Side-chain replacements in a minibinder against ResD

The binder covers a mostly helical surface of the putative transcriptional regulatory protein ResD, from the Terrabacteria group, along with neighboring loops and short stretches of strand. It is an 89-residue minibinder that meets this surface with its first and third helices. All structures and effects on binding described here come from computation, not from experiment.

Target sequence: MQANLRRGQVNITKTVLEYKRLTLYPDSRQLLVDDKEVILTAHEFDILQLLMSQPDKVFSREQLYQAVWKDGYYGENNTVNVHISNIRKKLKEQLPDEVIQTIYGIGFKLV

Starting binder sequence: SIRELGRIINRIGNYLWLYYYLKQQLRQGAPGRQQIRQQIRQAKREMRQLVQEYDQALQQVNDNSEEFQELQQLYNGAKDNIEDMIKEQ

Structure prediction before any mutation:
């Protein structure tokens, strides 16, 4: 499989991803919430971009880790939970409702 | 060591996952709300203890690598979030 799938840079790259009040620009690595920019770390951005690229998919922690941490750093799956928590905190500053849903025993998806 | 800090972050991550799952269950009207609230309080206590463990372990670390700086950025975000959670009662 092409390495670019983990970054969303191959053949199917959209110029913008939209989900509810979120607008994400993959090329400029910019996230807007109701037209206000929200600054994410590189990993936070990559995680959110992946979730937004397939909003109906449930991603396991392992799937998120492998897609975002391409250098093969295994065994740190629970750090994904911390990154997700930090994303949630940053989004909560602009949005009252949860955007990321936890799926018991499996992983995460968009609400 | 930086490995010990990483192990503590992993444990924090596990409780953060549980915390958000339990909060989600309350929003969705799951039965057993009193037990769920008790589990949330327990998760907060565990995360508070893990923050203390991390801060104590950090005192023994002399590291300025990019890996350590990234770990600290991650932890600082988690610590702030946990402190807010604790204030919510």
């Amino acid at each position: 499989m092409q390495a670019n799938l983990r970054r969303g840079q191959v053949n199917i790259t959209k110029t913008v991803l939209e989900y509810k009040r979120l607008t994400l620009y993959p090329d400029s690595r910019q996230l807007l919430v109701d037209d206000k920019e929200v600054i994410l770390t590189a990993h936070e951005f990559d995680i959110l971009q992946l979730l937004m690229s397939q909003p109906d998919k449930v991603f396991s922690r392992e799937q998120l880790y492998q897609a975002v941490w391409k250098d093969g750093y295994y065994g740190e799956n629970n750090t994904v939970n911390v990154h997700i928590s930090n994303i949630r905190k940053k989004l909560k500053e602009q949005l009252p409702d949860e955007v990321i849903q936890t799926i018991y025993g499996i992983g995460f998806k968009l609400v | 060591s930086i490995r010990e800090l990483g192990r503590i972050i992993n444990r924090i991550g596990n409780y953060l996952w549980l915390y958000y799952y339990l909060k989600q269950q309350l929003r969705q009207g799951a039965p057993g709300r009193q037990q769920i609230r008790q589990q949330i309080r327990q998760a907060k206590r565990e995360m508070r203890q893990l923050v203390q463990e991390y801060d104590q372990a950090l005192q023994q670390v002399n590291d300025n690598s990019e890996e350590f700086q990234e770990l600290q950025q991650l932890y600082n975000g988690a610590k702030d979030n946990i402190e807010d959670m604790i204030k919510e009662q």

A target helix bearing Thr79, Asn81, Val82, His83, Ser85, Asn86 and Lys89 forms the middle of the site. Binder helix 1 lies against it and reaches target Thr102 and Tyr104, while helix 3 also reaches target Thr41. Each trial makes replacements in the running best binder, initially the starting design, and is judged against it.

Trial 1 makes Gly13→Thr and Trp17→Ser in helix 1, where the glycine backbone hydrogen-bonds to target Asn81 and the tryptophan rests against target Asn81, Thr102 and Tyr104. Predicted binding is far weaker, and no reliable complex emerges. Threonine may crowd a close backbone approach, and serine cannot supply a broad aromatic surface, but the effects are not separated.

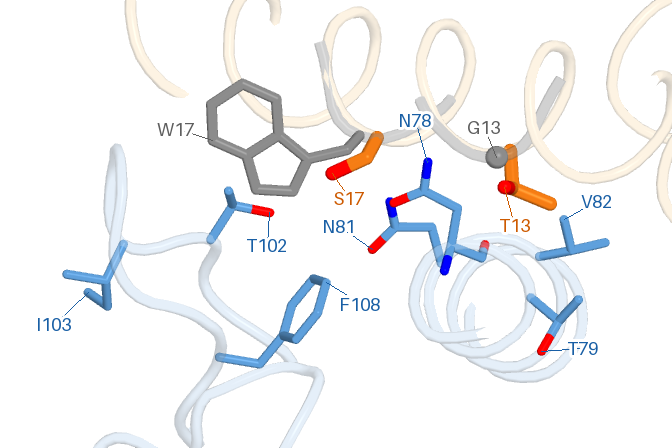
Gly13→Thr and Trp17→Ser overlaid on the earlier pose near target Asn81, Val82 and Thr102, with old side chains gray, new ones orange and target residues blue. In every panel, a dashed line is a polar contact in that particular model; the text follows the consensus of the predictions, so the two can differ.

Trial 2 pairs Asn14→Glu in helix 1 with Asn81→Tyr in helix 3. Binder Asn14 grazes target Asn78 and Asn81, while binder Asn81 hydrogen-bonds to target Ser85 and lies against Lys89. The pair is disfavored by the calculation. The glutamate bonds to target Asn78, but the tyrosine keeps only the Lys89 contact, so losing the serine bond may outweigh the gain.

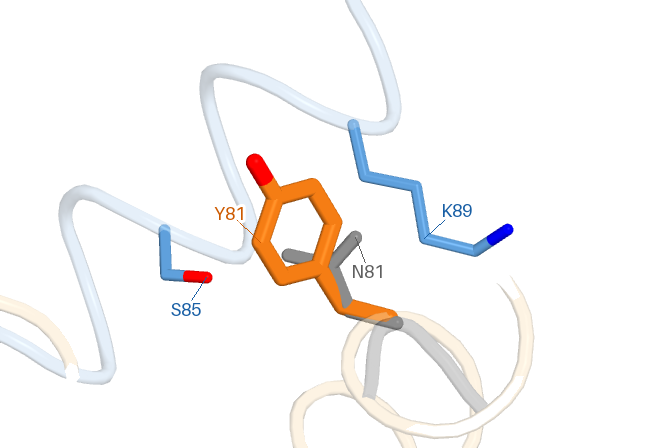
Binder Asn81→Tyr beside target Ser85 and Lys89.

Trial 3 combines Leu74→Tyr and Asn81→Thr in helix 3. The leucine sits against target Val82 and His83, its backbone bonded to Asn86, and the asparagine spans target Ser85 and Lys89. This variant is predicted to bind worse. Tyrosine keeps the leucine's contacts and adds target Thr79, but threonine scarcely reaches the asparagine's partners. New hydrogen bonds elsewhere, including binder Glu70 to target His43, apparently do not compensate.

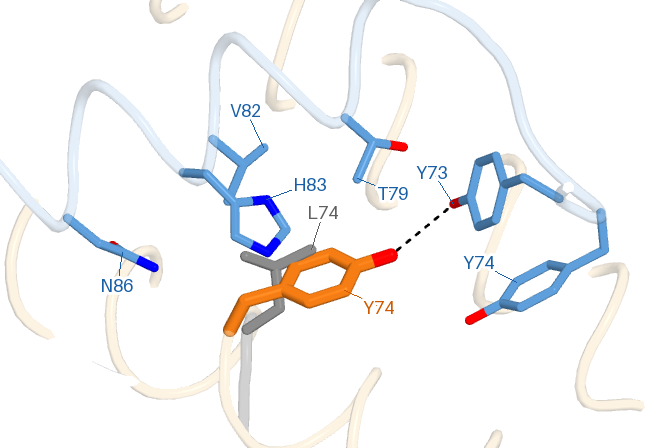
Leu74→Tyr among target Thr79, Val82, His83 and Asn86.

Trial 4 introduces Leu16→Tyr and Tyr21→Ile in helix 1, where the leucine touches target Val82 and Ser85 and the original tyrosine touches target Tyr104. The design comes out behind in the prediction. Both positions keep their partners, and Tyr16 adds target Asn81, but helix 3 loses the bond from Ala78 to target Asn86 and the packing of its Asn81 on target Lys89. The larger ring may nudge that helix out of place.

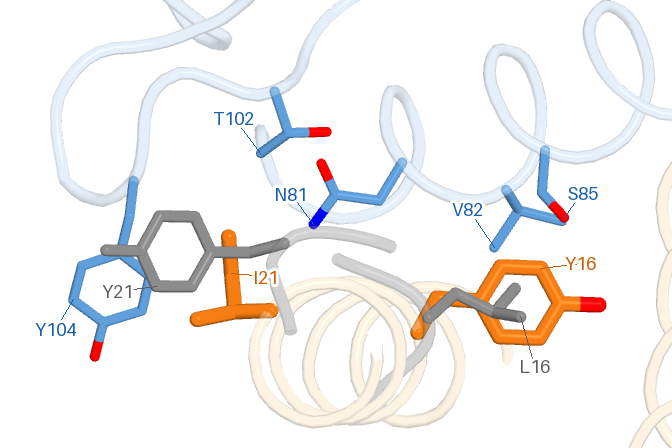
Leu16→Tyr and Tyr21→Ile with target Asn81, Val82, Ser85 and Tyr104.

Trial 5 makes Gln73→Glu and Gly77→Gln in helix 3. The original glutamine contacts target Thr41, and the glycine only brushes target Asn86 and Lys89. The pair is predicted to be tolerated, with essentially no change, and is not carried forward. Glu73 still meets target Thr41 and Gln77 hydrogen-bonds to target Lys90, a bond that may do little more than replace one to water.

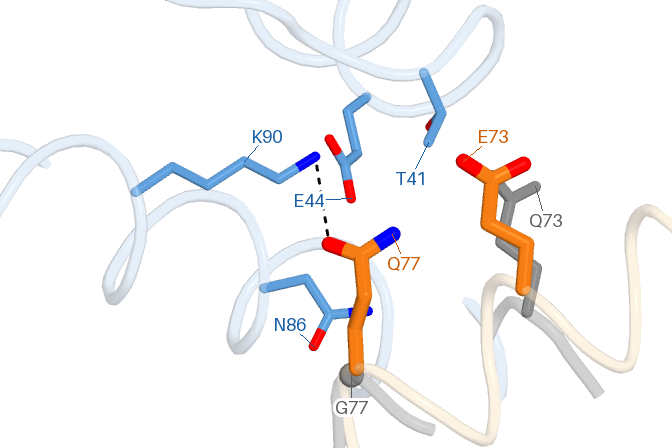
Gln73→Glu and Gly77→Gln near target Thr41, Asn86 and Lys90.

Trial 6 makes Leu74→Val alone, at the position facing target Val82 and His83. Predicted binding is weaker. Valine retains those partners and the backbone bond to target Asn86, so the contacts do not explain the result. A shorter, beta-branched side chain may fill the space less well or suit the helix less.

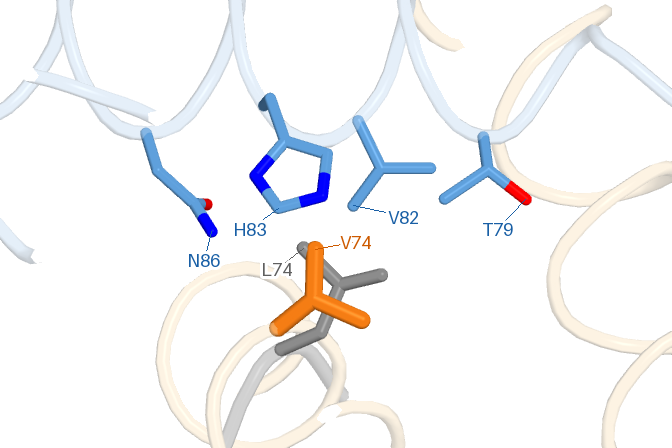
Leu74→Val against target Val82, His83 and Asn86.

Trial 7 joins Tyr21→Phe, at the contact with target Tyr104, to Ala78→Glu in helix 3, where the alanine backbone bonds to target Asn86. The combination is predicted to be severely damaging. The binder cannot be placed with confidence. A long, charged side chain may not fit so near the target helix, although the missing tyrosine hydroxyl could also matter.

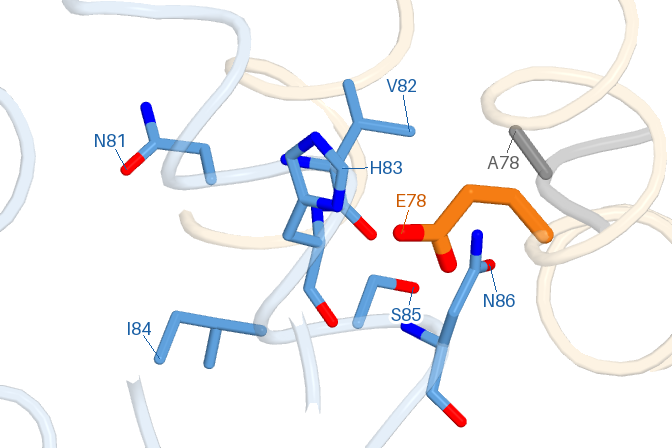
Ala78→Glu overlaid on the earlier pose, with target Val82, Ser85 and Asn86.

Trial 8 changes only that alanine beside target Asn86, with Ala78→Leu. The variant comes out behind in the prediction. The backbone bond survives and leucine adds contact with target Val82, which suggests that fitting in the extra bulk costs more than the packing returns.

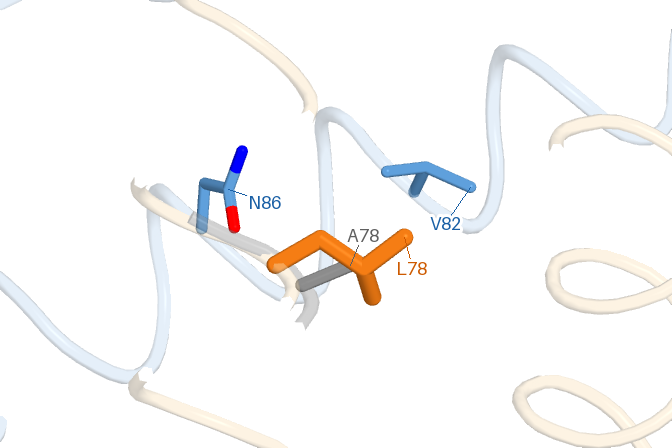
Ala78→Leu next to target Val82 and Asn86.

Trial 9 makes Tyr21→Leu and Asn81→Leu, replacing the ring against target Tyr104 and the amide at target Ser85 and Lys89. The calculation disfavors the pair. The leucines touch the same partners, but the hydrogen bond to the serine is gone, and binder Leu16 and Tyr20 lose contact with target Ser85 and Arg88, respectively. Nonpolar contact alone seems not to reproduce the original fit.

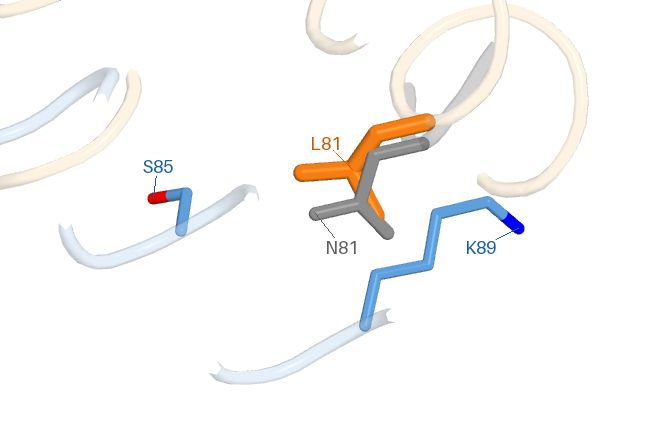
Binder Asn81→Leu with target Ser85 and Lys89.

Trial 10 combines Asn10→Gln in helix 1 with Leu74→Lys. The asparagine touches target Asn78 and bonds to the backbone of Thr79, while the leucine covers target Val82 and His83. The design is predicted to bind far worse, and its placement is uncertain. Burying a charge against the target valine is a plausible cause, though neither replacement is isolated.

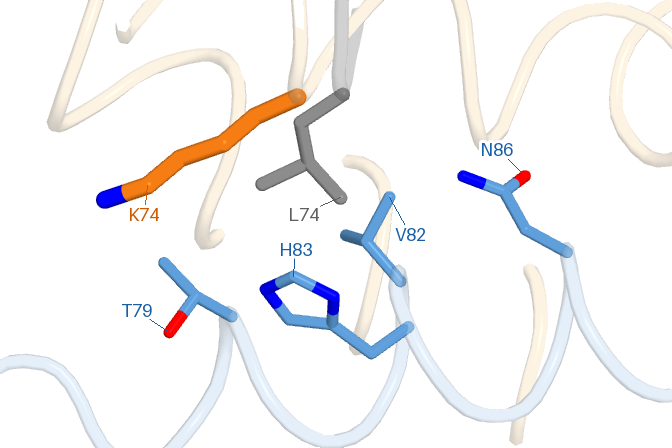
Leu74→Lys overlaid on the earlier pose near target Thr79, Val82 and His83.

Trial 11 makes Gly6→Tyr in helix 1 and Asp84→Glu in helix 3. The glycine has no consistent target contact, and the aspartate forms a salt bridge with target Lys89. Predicted binding is stronger, and both replacements enter the running best. Tyr6 only grazes target Thr79, Glu84 gives up the salt bridge for a marginal contact, and binder Ile9 now rests on target Val82. Replacing glycine may steady the helix and seat the isoleucine, but neither replacement can be credited alone.

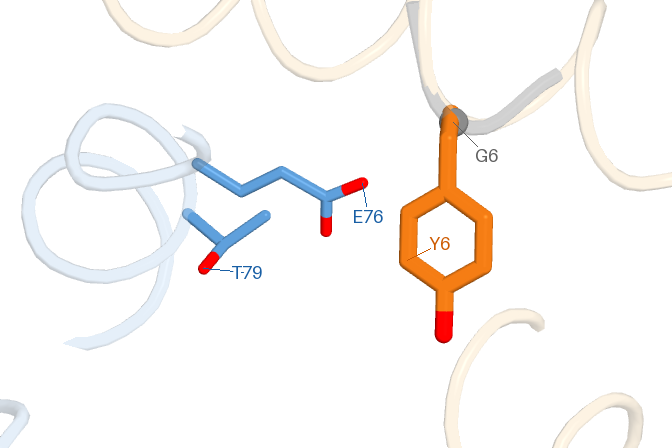
Gly6→Tyr near target Glu76 and Thr79.

Trial 12 makes Asn10→Val. In the running best, this asparagine lies against target Asn78 and bonds to it through the binder backbone. The replacement is predicted to be advantageous and is carried forward. Valine packs against target Asn77 instead, and binder Asn14 loses a hydrogen bond to target Asn78. A compact nonpolar group may suit this loop better than an amide that must shed water to approach it.

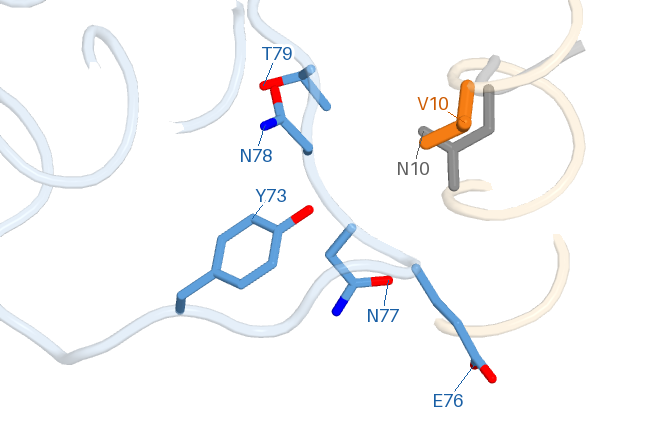
Asn10→Val beside target Asn77, Asn78 and Thr79.

Trial 13 makes Asn81→Glu, at the binder position bonded to target Ser85 and resting on Lys89. The calculation strongly disfavors it. Glutamate keeps the serine bond but neither packs on the lysine nor forms a salt bridge with it. Binder Tyr6, Tyr21 and Glu88 also lose their contacts with target Asn77, Thr102 and Lys92, respectively. The hydrogen bond thus appears insufficient, and asparagine's size and neutrality may matter too.

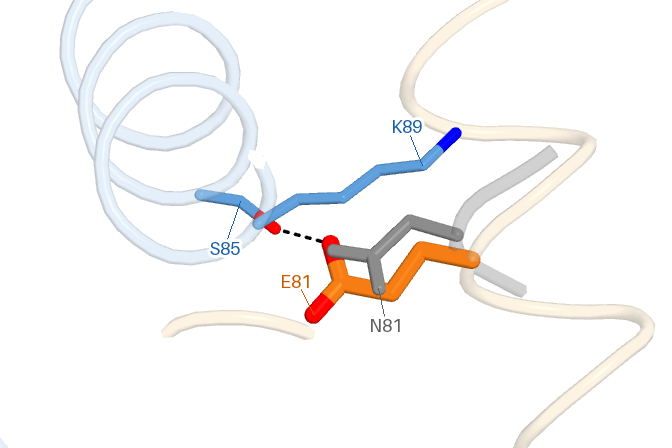
Binder Asn81→Glu facing target Ser85 and Lys89.

Trial 14 makes Ile9→Tyr in helix 1, where the isoleucine contacts target Val82. Predicted binding is much weaker. No dependable arrangement of the complex is found, so crowding by the larger ring is only an inference.

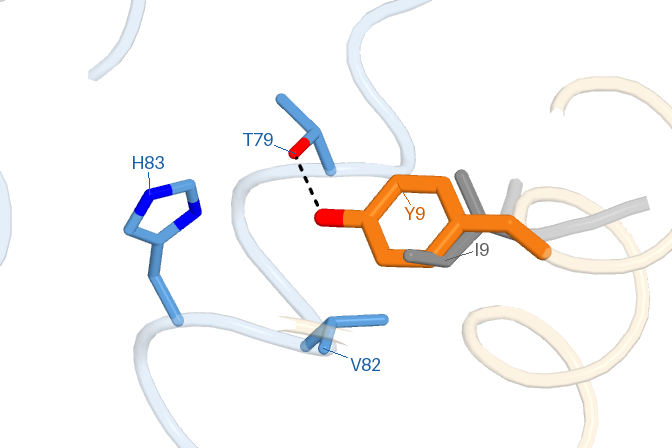
Ile9→Tyr with target Thr79, Val82 and His83.

Trial 15 combines Ile9→Tyr, again at target Val82, with Glu67→Arg at a helix 3 position without a steady partner. The pair comes out far behind in the prediction. Arginine forms a salt bridge with target Glu76, and tyrosine bonds to target Thr79 while touching Val82. However, binder Tyr6 loses target Asn77 and Thr79, and binder Val10 loses target Asn77, suggesting that the ring displaces this end of helix 1.

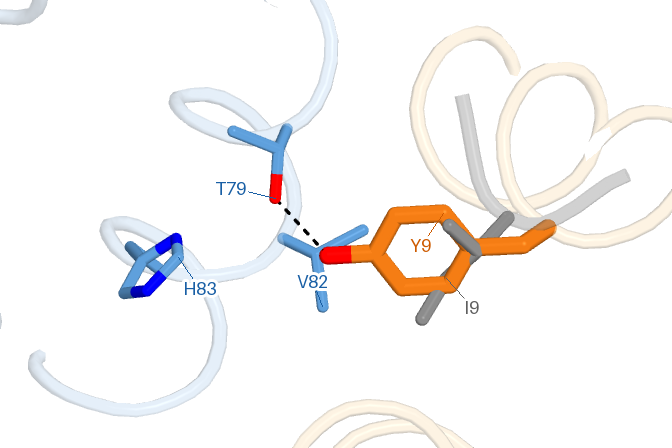
Ile9→Tyr beside target Thr79, Val82 and His83.

Trial 16 pairs Ile9→Tyr with the reversion Val10→Asn, replacing the residues against target Val82 and Asn77. This is predicted to be highly damaging. Binder Asn10 and Asn14 regain their bonds to target Asn78, and Tyr9 again bonds to target Thr79, but binder Tyr6 loses its packing and binder Leu74 no longer reaches that threonine. Tyrosine at position 9 is the likely common problem in all three backgrounds.

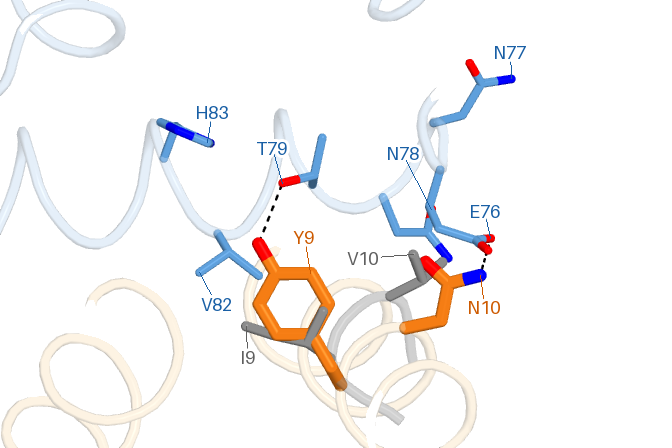
Ile9→Tyr and Val10→Asn near target Asn77, Asn78, Thr79 and Val82.

Trial 17 makes Ala78→Ser, where the backbone bonds to target Asn86. The variant is predicted to bind worse. Serine only skims target Val82 and Asn86. Although new hydrogen bonds form elsewhere, binder Ile9 and Leu16 lose target Val82, and binder Gly13 loses its bond to target Asn81. Even a small polar addition seems to disturb this close packing.

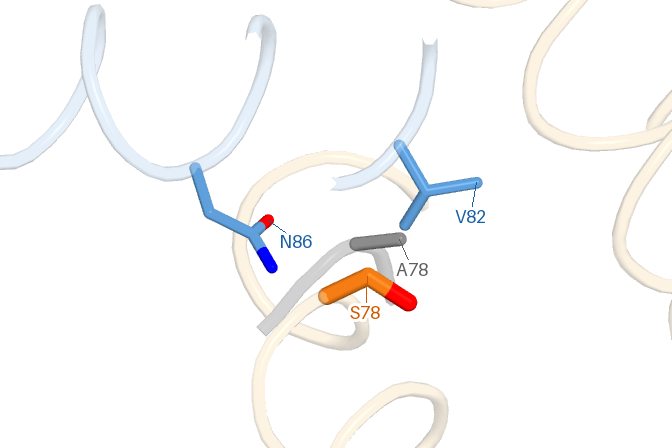
Ala78→Ser with target Val82 and Asn86.

Trial 18 makes Tyr21→Phe and Gly77→Lys. The tyrosine lies against target Thr102 and Tyr104, and the glycine lightly contacts target Asn86 and Lys89. Predicted binding is far weaker. The binder adopts a different pose, in which Phe21 has no steady partner and Lys77 just reaches target Glu62. Repulsion from target Lys89 and Lys90, loss of the hydroxyl, or both could be responsible.

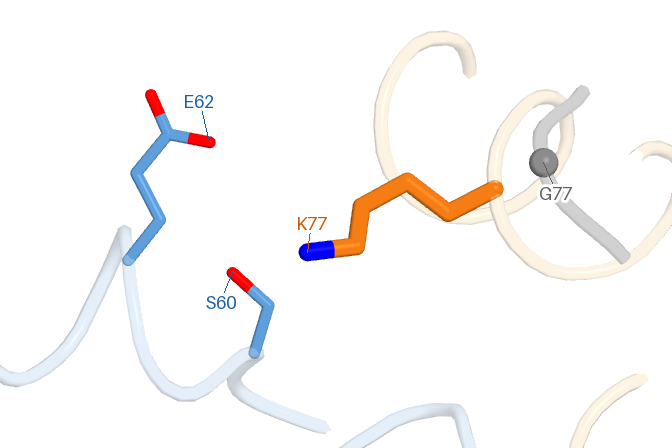
Gly77→Lys near target Ser60 and Glu62, with the old binder overlaid on the new pose.

The overall best design is that of trial 12, carrying Gly6→Tyr, Asn10→Val and Asp84→Glu. It is predicted to bind far better than the starting design, and its interface is modelled with confidence.

Final binder sequence: SIRELYRIIVRIGNYLWLYYYLKQQLRQGAPGRQQIRQQIRQAKREMRQLVQEYDQALQQVNDNSEEFQELQQLYNGAKDNIEEMIKEQ

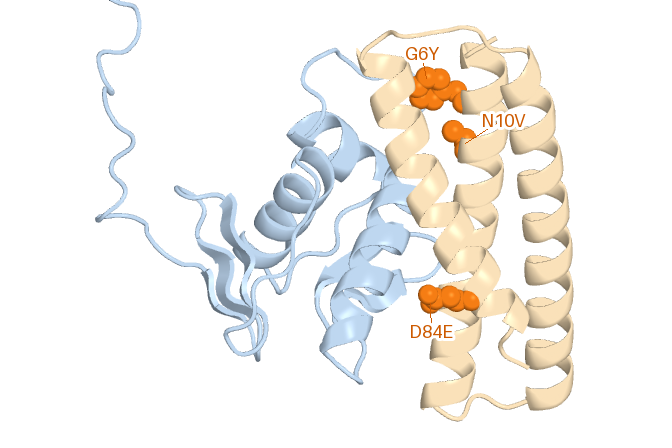
The whole final complex, with the target pale blue, the binder pale orange and the side chains that differ from the start as orange spheres.

The predictions favor a binder that surrounds target Val82 with medium-sized aliphatic side chains, here Ile9, Leu16 and Leu74, and keeps a small, nonpolar alanine at position 78. Helix 1 holds Gly13 close to target Asn81 and lays Trp17 and Tyr21 across target Thr102 and Tyr104, although these three binder positions and Leu16 are changed only in pairs. At the target loop around Asn77, binder Val10 is favored over asparagine, beside the Tyr6 that arrives together with Glu84. Binder position 81 does best as asparagine, whose neutral amide bonds to target Ser85 while resting on Lys89. At the rim, binder Arg3 and Glu88 form salt bridges with target Glu76 and Lys92, though their contributions are untested.

The predictions argue against tyrosine at binder position 9, valine at 74, larger or polar residues at 78 and glutamate at 81. Less directly, they also disfavor lysine at 74 or 77 and any of the tested replacements at 21. On this surface, they favor preserving the close fit around target Val82 over adding hydrogen bonds or salt bridges at its expense.